# Shaping a minibinder against a TerB family protein

The starting design is a 92-residue minibinder that meets its target with two helices and two loops. The target is a TerB family tellurite resistance protein from Myxococcia, possibly a single domain of it. All structures and binding effects here come from computation, not from measurement.

Target sequence: MAAMNAQQESMVKSLVAVAWADGRMEQEESEVVQALVSAFEIAPEDVEAVLEYARTPRTLDDAPIAGLTPEQRKTLLEHAVILTYIDGEQDAQERAVLRDLIGRLGLSEEEAATILVTAEERARRLLDLL

Starting binder: RAREIIERYRREGKLMSVEEVIKLLRNLPEEEADEILEPLAEHIRRLALYHPTGYQGEYAEELLRALKEGGIKGAKKKAEELAERIRRERRQ

A model of the two together, with the target as the first chain:
């Protein structure tokens, strides 16, 4: 039985697409995949499938987000924001990817703003602790 | 040696779990710590960022803060505390 459920699949595929869009996958594919595996508790037998999926360039059109609950959509955005800060401050491309994702998730402007502020504060706090 | 472990993880593009970081810190002789302080701090930061929710991110951030505030001694003390916290939670 495939161990990855629809929620895990949608989360992982969407975050891989974000990582591709901000240029991170060419240099950090293994690290990104391992982080997703850990964060979403992907079973060991499914890790190779995630790696295989991640090797192909992906866009947000590839991400099946329709089955996500509102809470899962908020969690997805939070992870996506953090990914754009992994190597320092966001650039314009990373911000555009997040704006596209917010639109696809159907989050209200207020919900998205709250998540962005919170996630940015955490990311900047972690950068400042160095 | 801890330096070799961190360098291998960086070279292979791998991310330690928070439990692996805790074990590394608990076993690290203080005389070896200054050599790896910067790469260790960076590794912990990335771990915390990759886990924006859940215990791994929370504990990684606690470790990073302890390292910044109290150096390797602070980080080792926090690692002992977290190891006890993890053991207690797993038995329950």
């Amino acid at each position: 039985m495939a161990a990855m459920n629809a929620q895990q699949e949608s989360m992982v595929k969407s975050l891989v697409a974000v990582a591709w869009a901000d240029g991170r996958m060419e240099q950090e594919e293994s690290e990104v995949v391992q982080a997703l595996v850990s964060a979403f508790e992907i079973a060991p037998e499914d890790v190779e499938a995630v790696l295989e999926y991640a090797r192909t360039p992906r866009t947000l059109d590839d991400a099946p987000i329709a089955g996500l609950t509102p809470e899962q959509r908020k969690t997805l955005l939070e992870h996506a924001v953090i990914l754009t800060y992994i190597d320092g401050e966001q650039d314009a491309q990373e911000r555009a990817v997040l704006r596209d994702l917010i639109g696809r998730l159907g989050l209200s402007e207020e919900e998205a703003a709250t998540i962005l502020v919170t996630a940015e504060e955490r990311a900047r706090r972690l950068l400042d602790l160095l | 040696r801890a330096r070799e472990i961190i360098e291998r993880y960086r070279r292979e593009g791998k991310l330690m779990s928070v439990e692996e970081v805790i074990k590394l810190l608990r076993n690290l002789p203080e005389e070896e710590a200054d050599e790896i302080l910067e790469p260790l701090a960076e590794h912990i930061r990335r771990l915390a960022l990759y886990h924006p929710t859940g215990y791994q991110g929370e504990y990684a951030e606690e470790l990073l803060r302890a390292l910044k505030e109290g150096g390797i001694k602070g980080a080792k003390k926090k690692a002992e505390e977290l190891a006890e916290r993890i053991r207690r939670e797993r038995r329950q």

Binder helix 3 lays R45, A48 and L49 against a largely nonpolar target surface that includes I82, I86, A123 and L126. The following loop brings H51 to target S38 and P52 to target E78, H79 and I82. Helix 4 runs beside the target's last helix, pairing E61 with target R122 and R125 and resting L64 and K68 on target L129. An earlier binder loop, carrying K14 and L15, lies by target Q34 and A35.

Each round makes one change to the reference, the best design so far, which at first is the starting design.

## Round 1: L to F at position 47

What happens when L47, in binder helix 3, becomes an aromatic phenylalanine?

Result: Predicted affinity is lower. L47 has no lasting contact with the target, and the F47 variant cannot be placed on the target with confidence, so contacts offer no explanation. The larger ring may disturb the binder's own packing. Leucine stays.

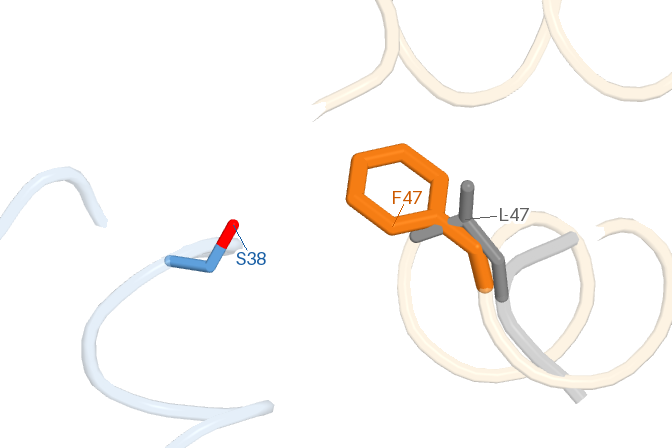
L to F at position 47 near target S38, with the old side chain gray, the new one orange and target residues blue, as in all the close-ups. The close-ups each come from a single predicted structure, whose polar contacts are dashed; only those that persist from model to model count as bonds in the text.

## Round 2: R to K at position 65

Does it matter which positive residue sits at position 65 of helix 4?

Result: Lysine is expected to enhance affinity. R65 holds its charge close to target R125, whereas K65 lies against target L129. Lysine probably eases that repulsion while its methylene chain covers the leucine. The reference now carries K65.

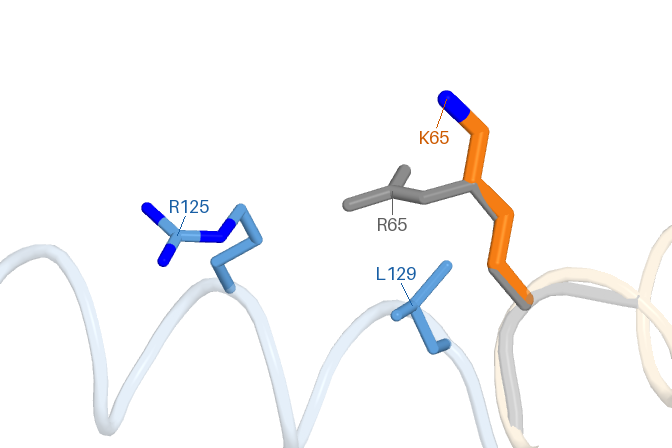
R to K at position 65, with target R125 and L129.

## Round 3: Q to I at position 56

How does the design respond when polar Q56, in helix 4, becomes isoleucine?

Result: The change is expected to reduce affinity. Q56 forms a hydrogen bond with target S38, which I56 only grazes. A hydrocarbon side chain cannot make that bond, and it seems to offer little packing in return. Glutamine is kept.

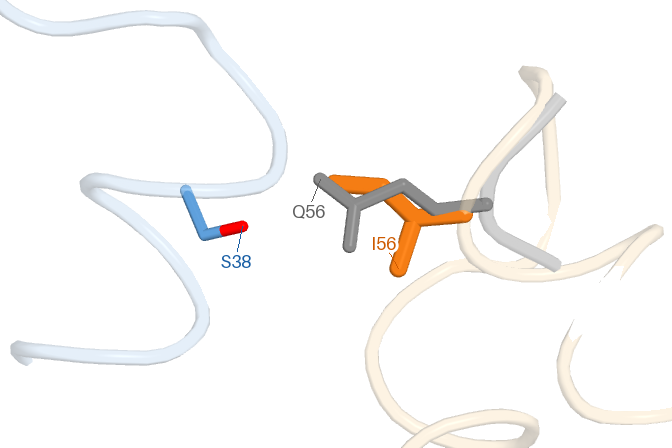
Q to I at position 56, with target S38.

## Round 4: E to R at position 61

What follows from reversing the charge at position 61 of helix 4?

Result: Predicted affinity is far lower. E61 forms salt bridges with target R122 and R125 and leans on target L126. With R61, no reliable binding arrangement emerges, plausibly because a positive group now faces the arginines that glutamate attracted. The reference is unchanged.

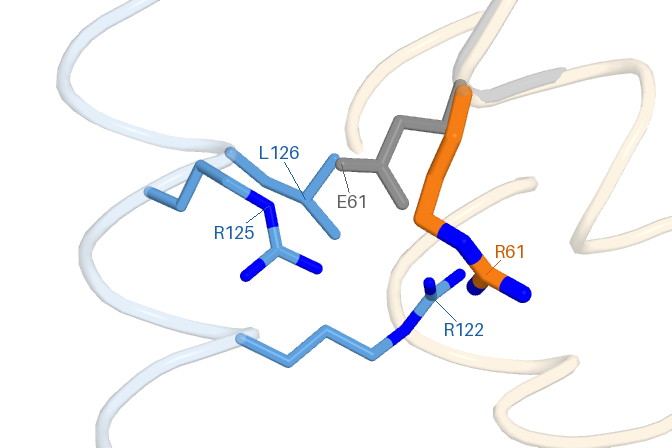
E to R at position 61, with the variant laid onto the earlier pose beside target R122, R125 and L126.

## Round 5: G to T at position 13

What does a side chain do at G13, in the binder's early loop?

Result: With threonine, predicted affinity is higher. G13 uses its backbone to hydrogen bond with target S30 and E31, while T13 nestles against target V47 and L51.

The neighbors shift too. Binder K14 now meets target V37, and L15 leaves target A35 to rest on Q34 and make a backbone hydrogen bond to S38. Binder R46 loses its salt bridge to target E31 and its bond to the I86 backbone. The loop's new nonpolar contacts appear to outweigh these losses. T13 joins K65 in the reference.

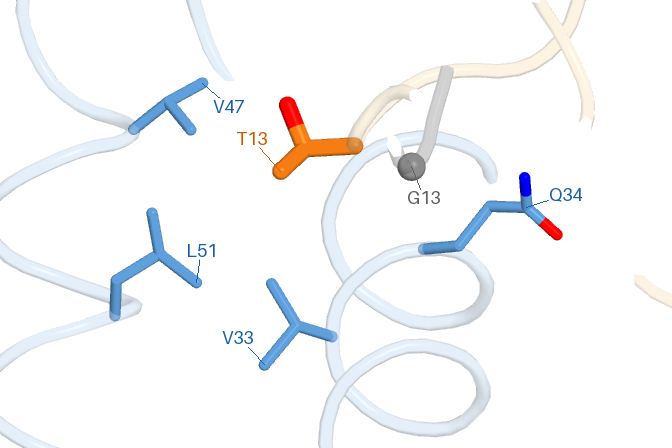
G to T at position 13, with the old binder laid onto the new pose beside target V33, Q34, V47 and L51.

## Round 6: Q to E at position 56

What if Q56 keeps its shape but takes on a negative charge?

Result: Glutamate is expected to reduce affinity sharply. In the current reference, Q56 just brushes target E41, and E56 has no persistent partner. Binder H51 gains a hydrogen bond to target S38, but T13 loses target V47 and L15 loses its bond to S38. Repulsion from E41 may contribute. Taken with round 3, this suggests a preference for a neutral polar residue, and Q56 remains.

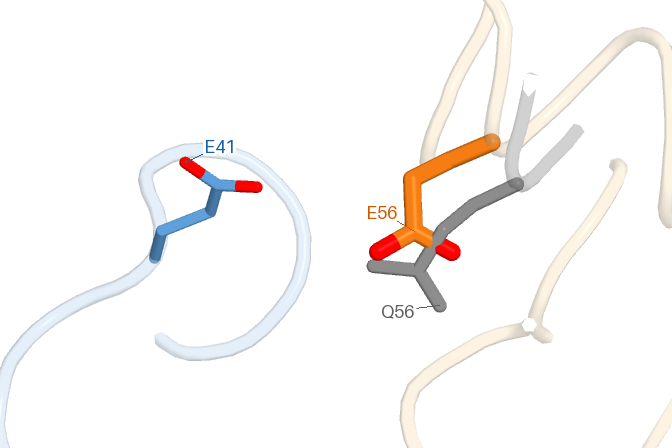
Q to E at position 56, with target E41.

## Round 7: E to D at position 61

How does a shorter acid, aspartate, fare at position 61?

Result: Predicted affinity is much lower. D61 retains the salt bridges to target R122 and R125 but gives up the contact with L126. Binder H51 gains a hydrogen bond to target S38, while L15 loses its own, R45 loses its bond to the target I86 backbone, and P52 leaves target E78. Charge alone seems insufficient: glutamate's extra methylene may let it reach the arginines without displacing the binder. E61 stays.

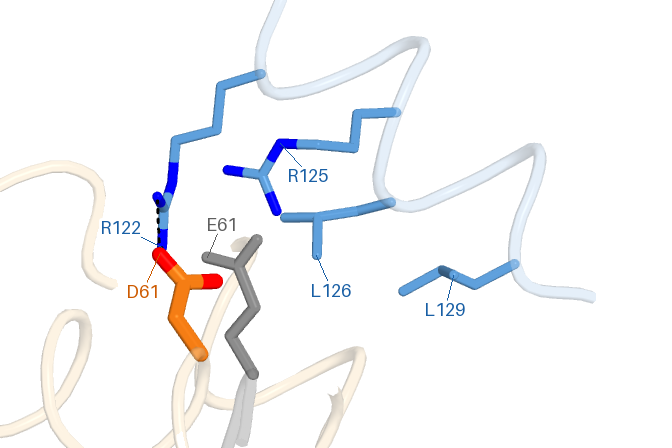
E to D at position 61, with target R122, R125, L126 and L129.

## Round 8: L to I at position 49

Does moving the branch point of L49, in helix 3, make a difference?

Result: Isoleucine is expected to reduce affinity greatly. L49 fits among target I82, A123 and L126, and I49 keeps these and adds I86. Binder R46 and Y50 also gain polar links to target E31. However, binder T13, K14 and L15 lose their packing against target V47, V37 and Q34, respectively. Branching nearer the backbone may reseat the helix at the early loop's expense. The reference keeps leucine.

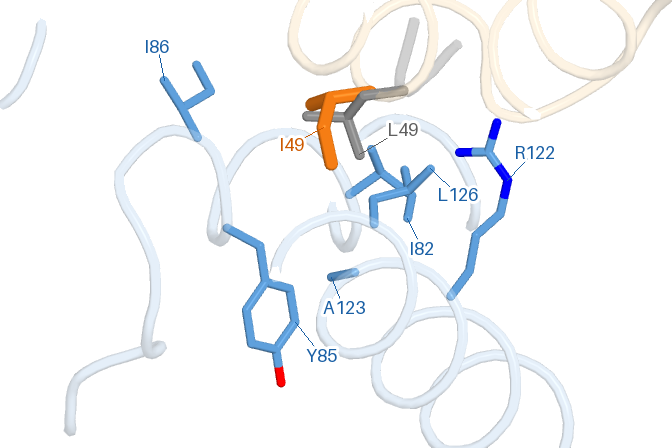
L to I at position 49, with target I82, Y85, I86, R122, A123 and L126.

## Round 9: E to N at position 61

What comes of placing a neutral amide, asparagine, at position 61?

Result: Here predicted affinity is far lower, and the model finds no dependable placement for the binder. Asparagine cannot form E61's salt bridges to target R122 and R125, and it shares the short reach of aspartate, which lost target L126. Together, the variants suggest that both charge and length matter. Glutamate is retained.

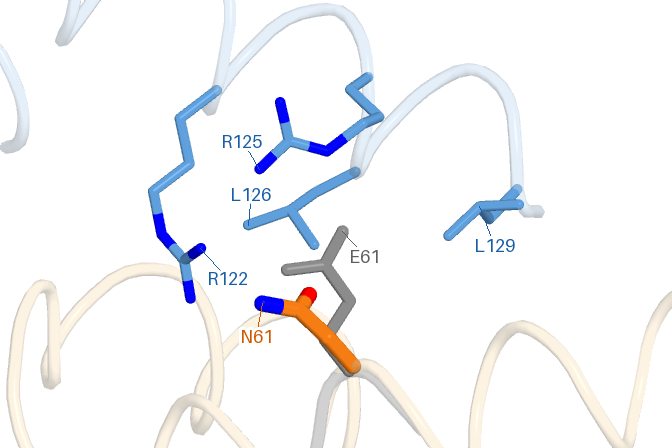
E to N at position 61, with the variant laid onto the earlier pose beside target R122, R125, L126 and L129.

## Round 10: L to V at position 64

What is the effect of a smaller nonpolar residue at position 64 of helix 4?

Result: Valine is expected to reduce affinity by a wide margin. L64 rests on target L129, whereas V64 meets L130 instead. Binder T13 and K14 trade target V47 and V37 for contacts with Q34, L15 loses its bond to target S38, and R46 regains its salt bridge to target E31. The shorter side chain probably lets the binder settle differently. L64 stays.

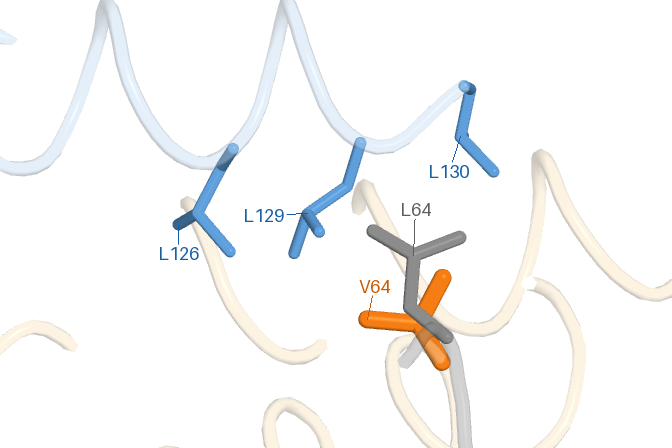
L to V at position 64, with target L126, L129 and L130.

## Round 11: E to M at position 42

How does methionine do in place of E42, in helix 3?

Result: Predicted affinity is considerably lower. E42 only skims target L130, yet the M42 variant has no trustworthy bound arrangement. So faint a contact does not explain so large an effect. The change is set aside.

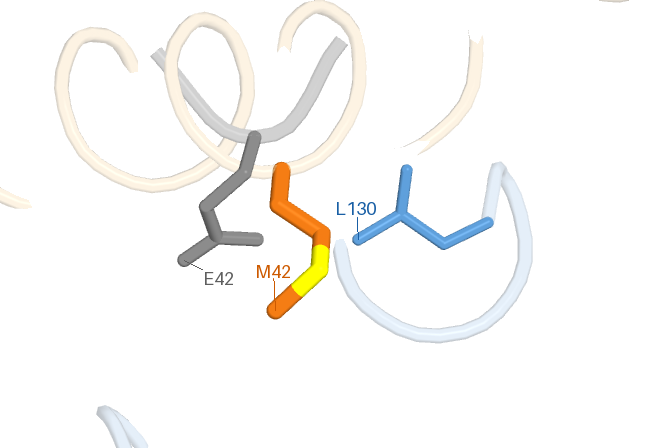
E to M at position 42, with target L130.

## Round 12: T to Y at position 53

What happens when T53, in the loop after helix 3, becomes tyrosine?

Result: This change is expected to enhance affinity. T53 makes no sustained contact, while Y53 both lies against target E78 and hydrogen bonds to it. Tyrosine suits a glutamate, since its ring can cover the methylenes and its hydroxyl can donate a hydrogen bond. Binder L49 also gains target Y85, R45 bonds to the Y85 backbone, and L15 settles against target S38. The added reach likely accounts for the gain, and the reference now holds T13, Y53 and K65.

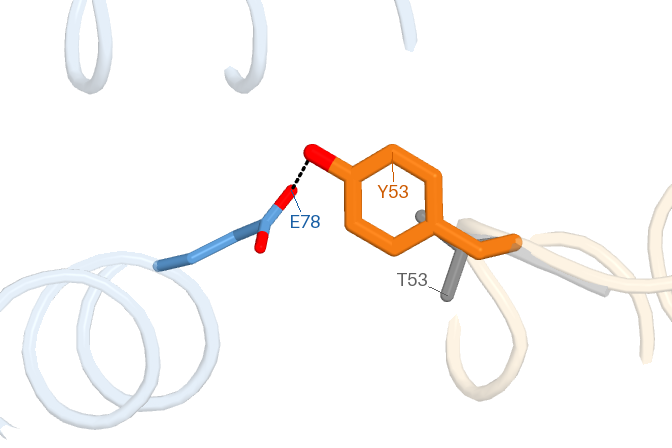
T to Y at position 53, with target E78.

## Round 13: E to P at position 12

What does proline do at position 12 of the early loop?

Result: With proline, predicted affinity is far lower. The backbone of E12 hydrogen bonds to target Q34, whereas P12 only glances off target E31. Binder T13, K14 and L15 lose their packing against target V47, V37 and Q34, despite gains for L15 at target A35 and for R46 and L49 at target I86. Proline restricts the backbone and lacks an amide hydrogen, either of which could unsettle this loop. E12 remains.

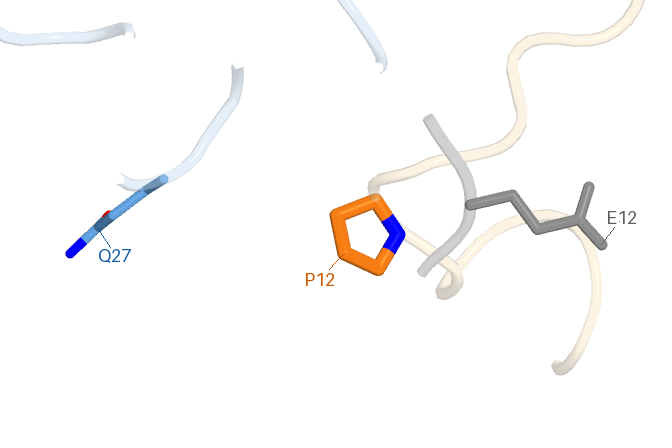
E to P at position 12, with the old binder laid onto the new pose beside target Q27.

## Round 14: K to I at position 65

How does a fully nonpolar isoleucine compare with lysine at position 65?

Result: It is expected to reduce affinity substantially. Both residues touch target L129, so the local contact does not explain the difference. Binder R46 gains a bond to the target I86 backbone, but E12, T13 and K14 lose target Q34, V47 and V37. Lysine's slim, flexible chain may fit here better than either arginine's broad tip or isoleucine's branch. K65 is kept.

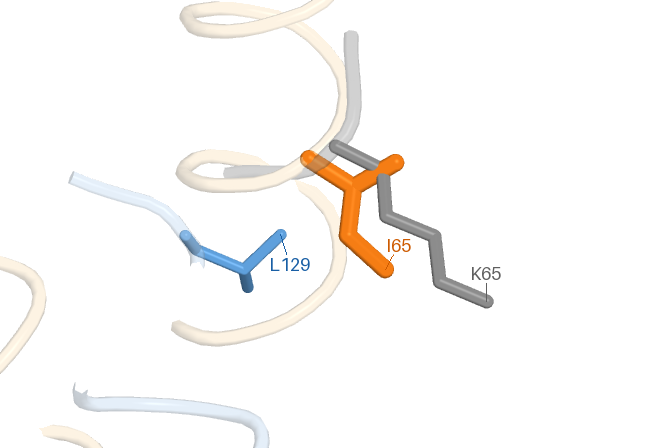
K to I at position 65, with target L129.

## Round 15: L to E at position 15

What if L15, in the early loop, becomes an acid?

Result: Predicted affinity is much lower. L15 lies against target Q34 and S38, with a backbone hydrogen bond to S38. E15 still touches and bonds to S38 but loses Q34. Binder Y50 gains target S38 and I82, while E12, K14 and R45 lose target Q34, V37 and the Y85 backbone. Leucine's nonpolar bulk probably helps seat the loop, and it stays.

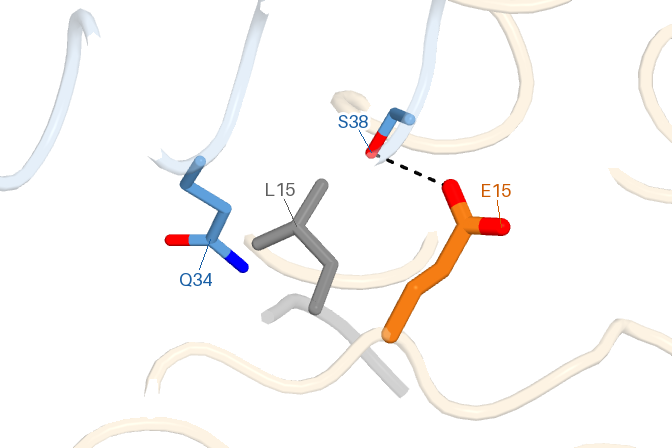
L to E at position 15, with target Q34 and S38.

## Round 16: E to D at position 42

Does shortening E42 while keeping its charge matter?

Result: Aspartate is expected to reduce affinity markedly. E42 lightly brushes target I86 and L130, and D42 brushes only L130. Binder Y50, H51 and P52 lose their links to target A39, the S38 backbone and E78. The local contacts explain little. Given the methionine result, this position may need both glutamate's charge and its greater tendency to form helix. E42 is retained.

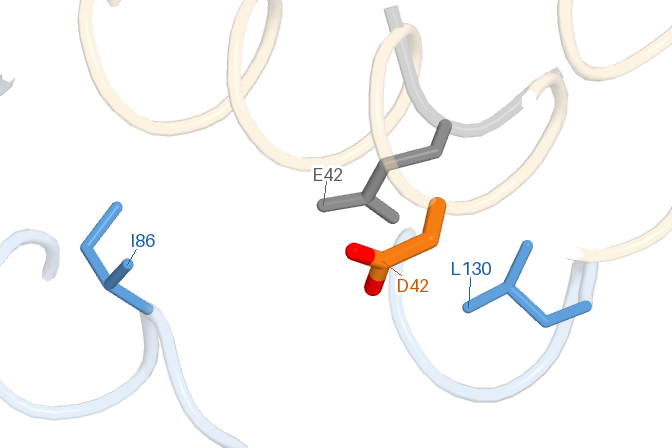
E to D at position 42, with target I86 and L130.

## The final design

The best design combines R to K at position 65, G to T at position 13 and T to Y at position 53. Its predicted affinity is far higher than that of the starting design, and its interface is modelled with confidence.

Final binder: RAREIIERYRRETKLMSVEEVIKLLRNLPEEEADEILEPLAEHIRRLALYHPYGYQGEYAEELLKALKEGGIKGAKKKAEELAERIRRERRQ

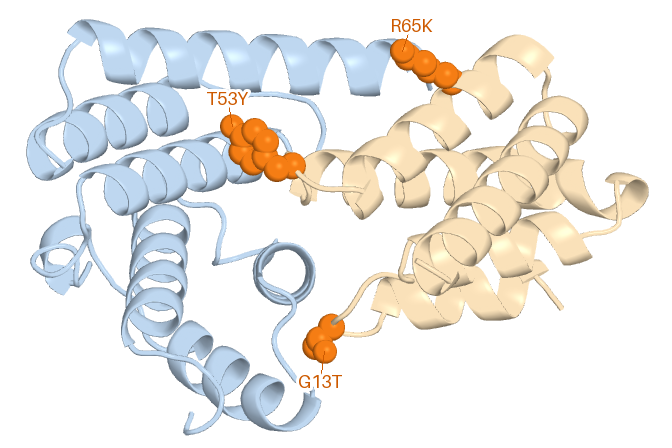
The final complex, with the target pale blue, the binder pale orange and the side chains that differ from the start as orange spheres.

## What this target wants from a binder

The predictions favor a nonpolar center, with leucine at binder position 49 among target I82, Y85, A123 and L126, flanked by R45, A48 and Y50. Next to it, H51 meets target S38, and P52 and a tyrosine at 53 engage target E78.

Along the target's last helix, they favor glutamate at binder position 61, long enough to touch L126 while pairing with R125. Leucine at 64 and lysine at 65 join K68 in covering target L129.

In the early loop, they favor threonine at 13 against target V47 and L51, leucine at 15 against target Q34 and S38, and an E12 backbone free to bond to Q34. Many changes with lower predicted affinity loosen this loop, even from a distance.

The predictions argue against shortening the side chains at 61 or 64, removing the negative charge at 61, using isoleucine at 49 or 65, and placing proline at 12 or an acid at 15 or 56. They also favor keeping E42, L47 and Q56, although these make little contact with the target.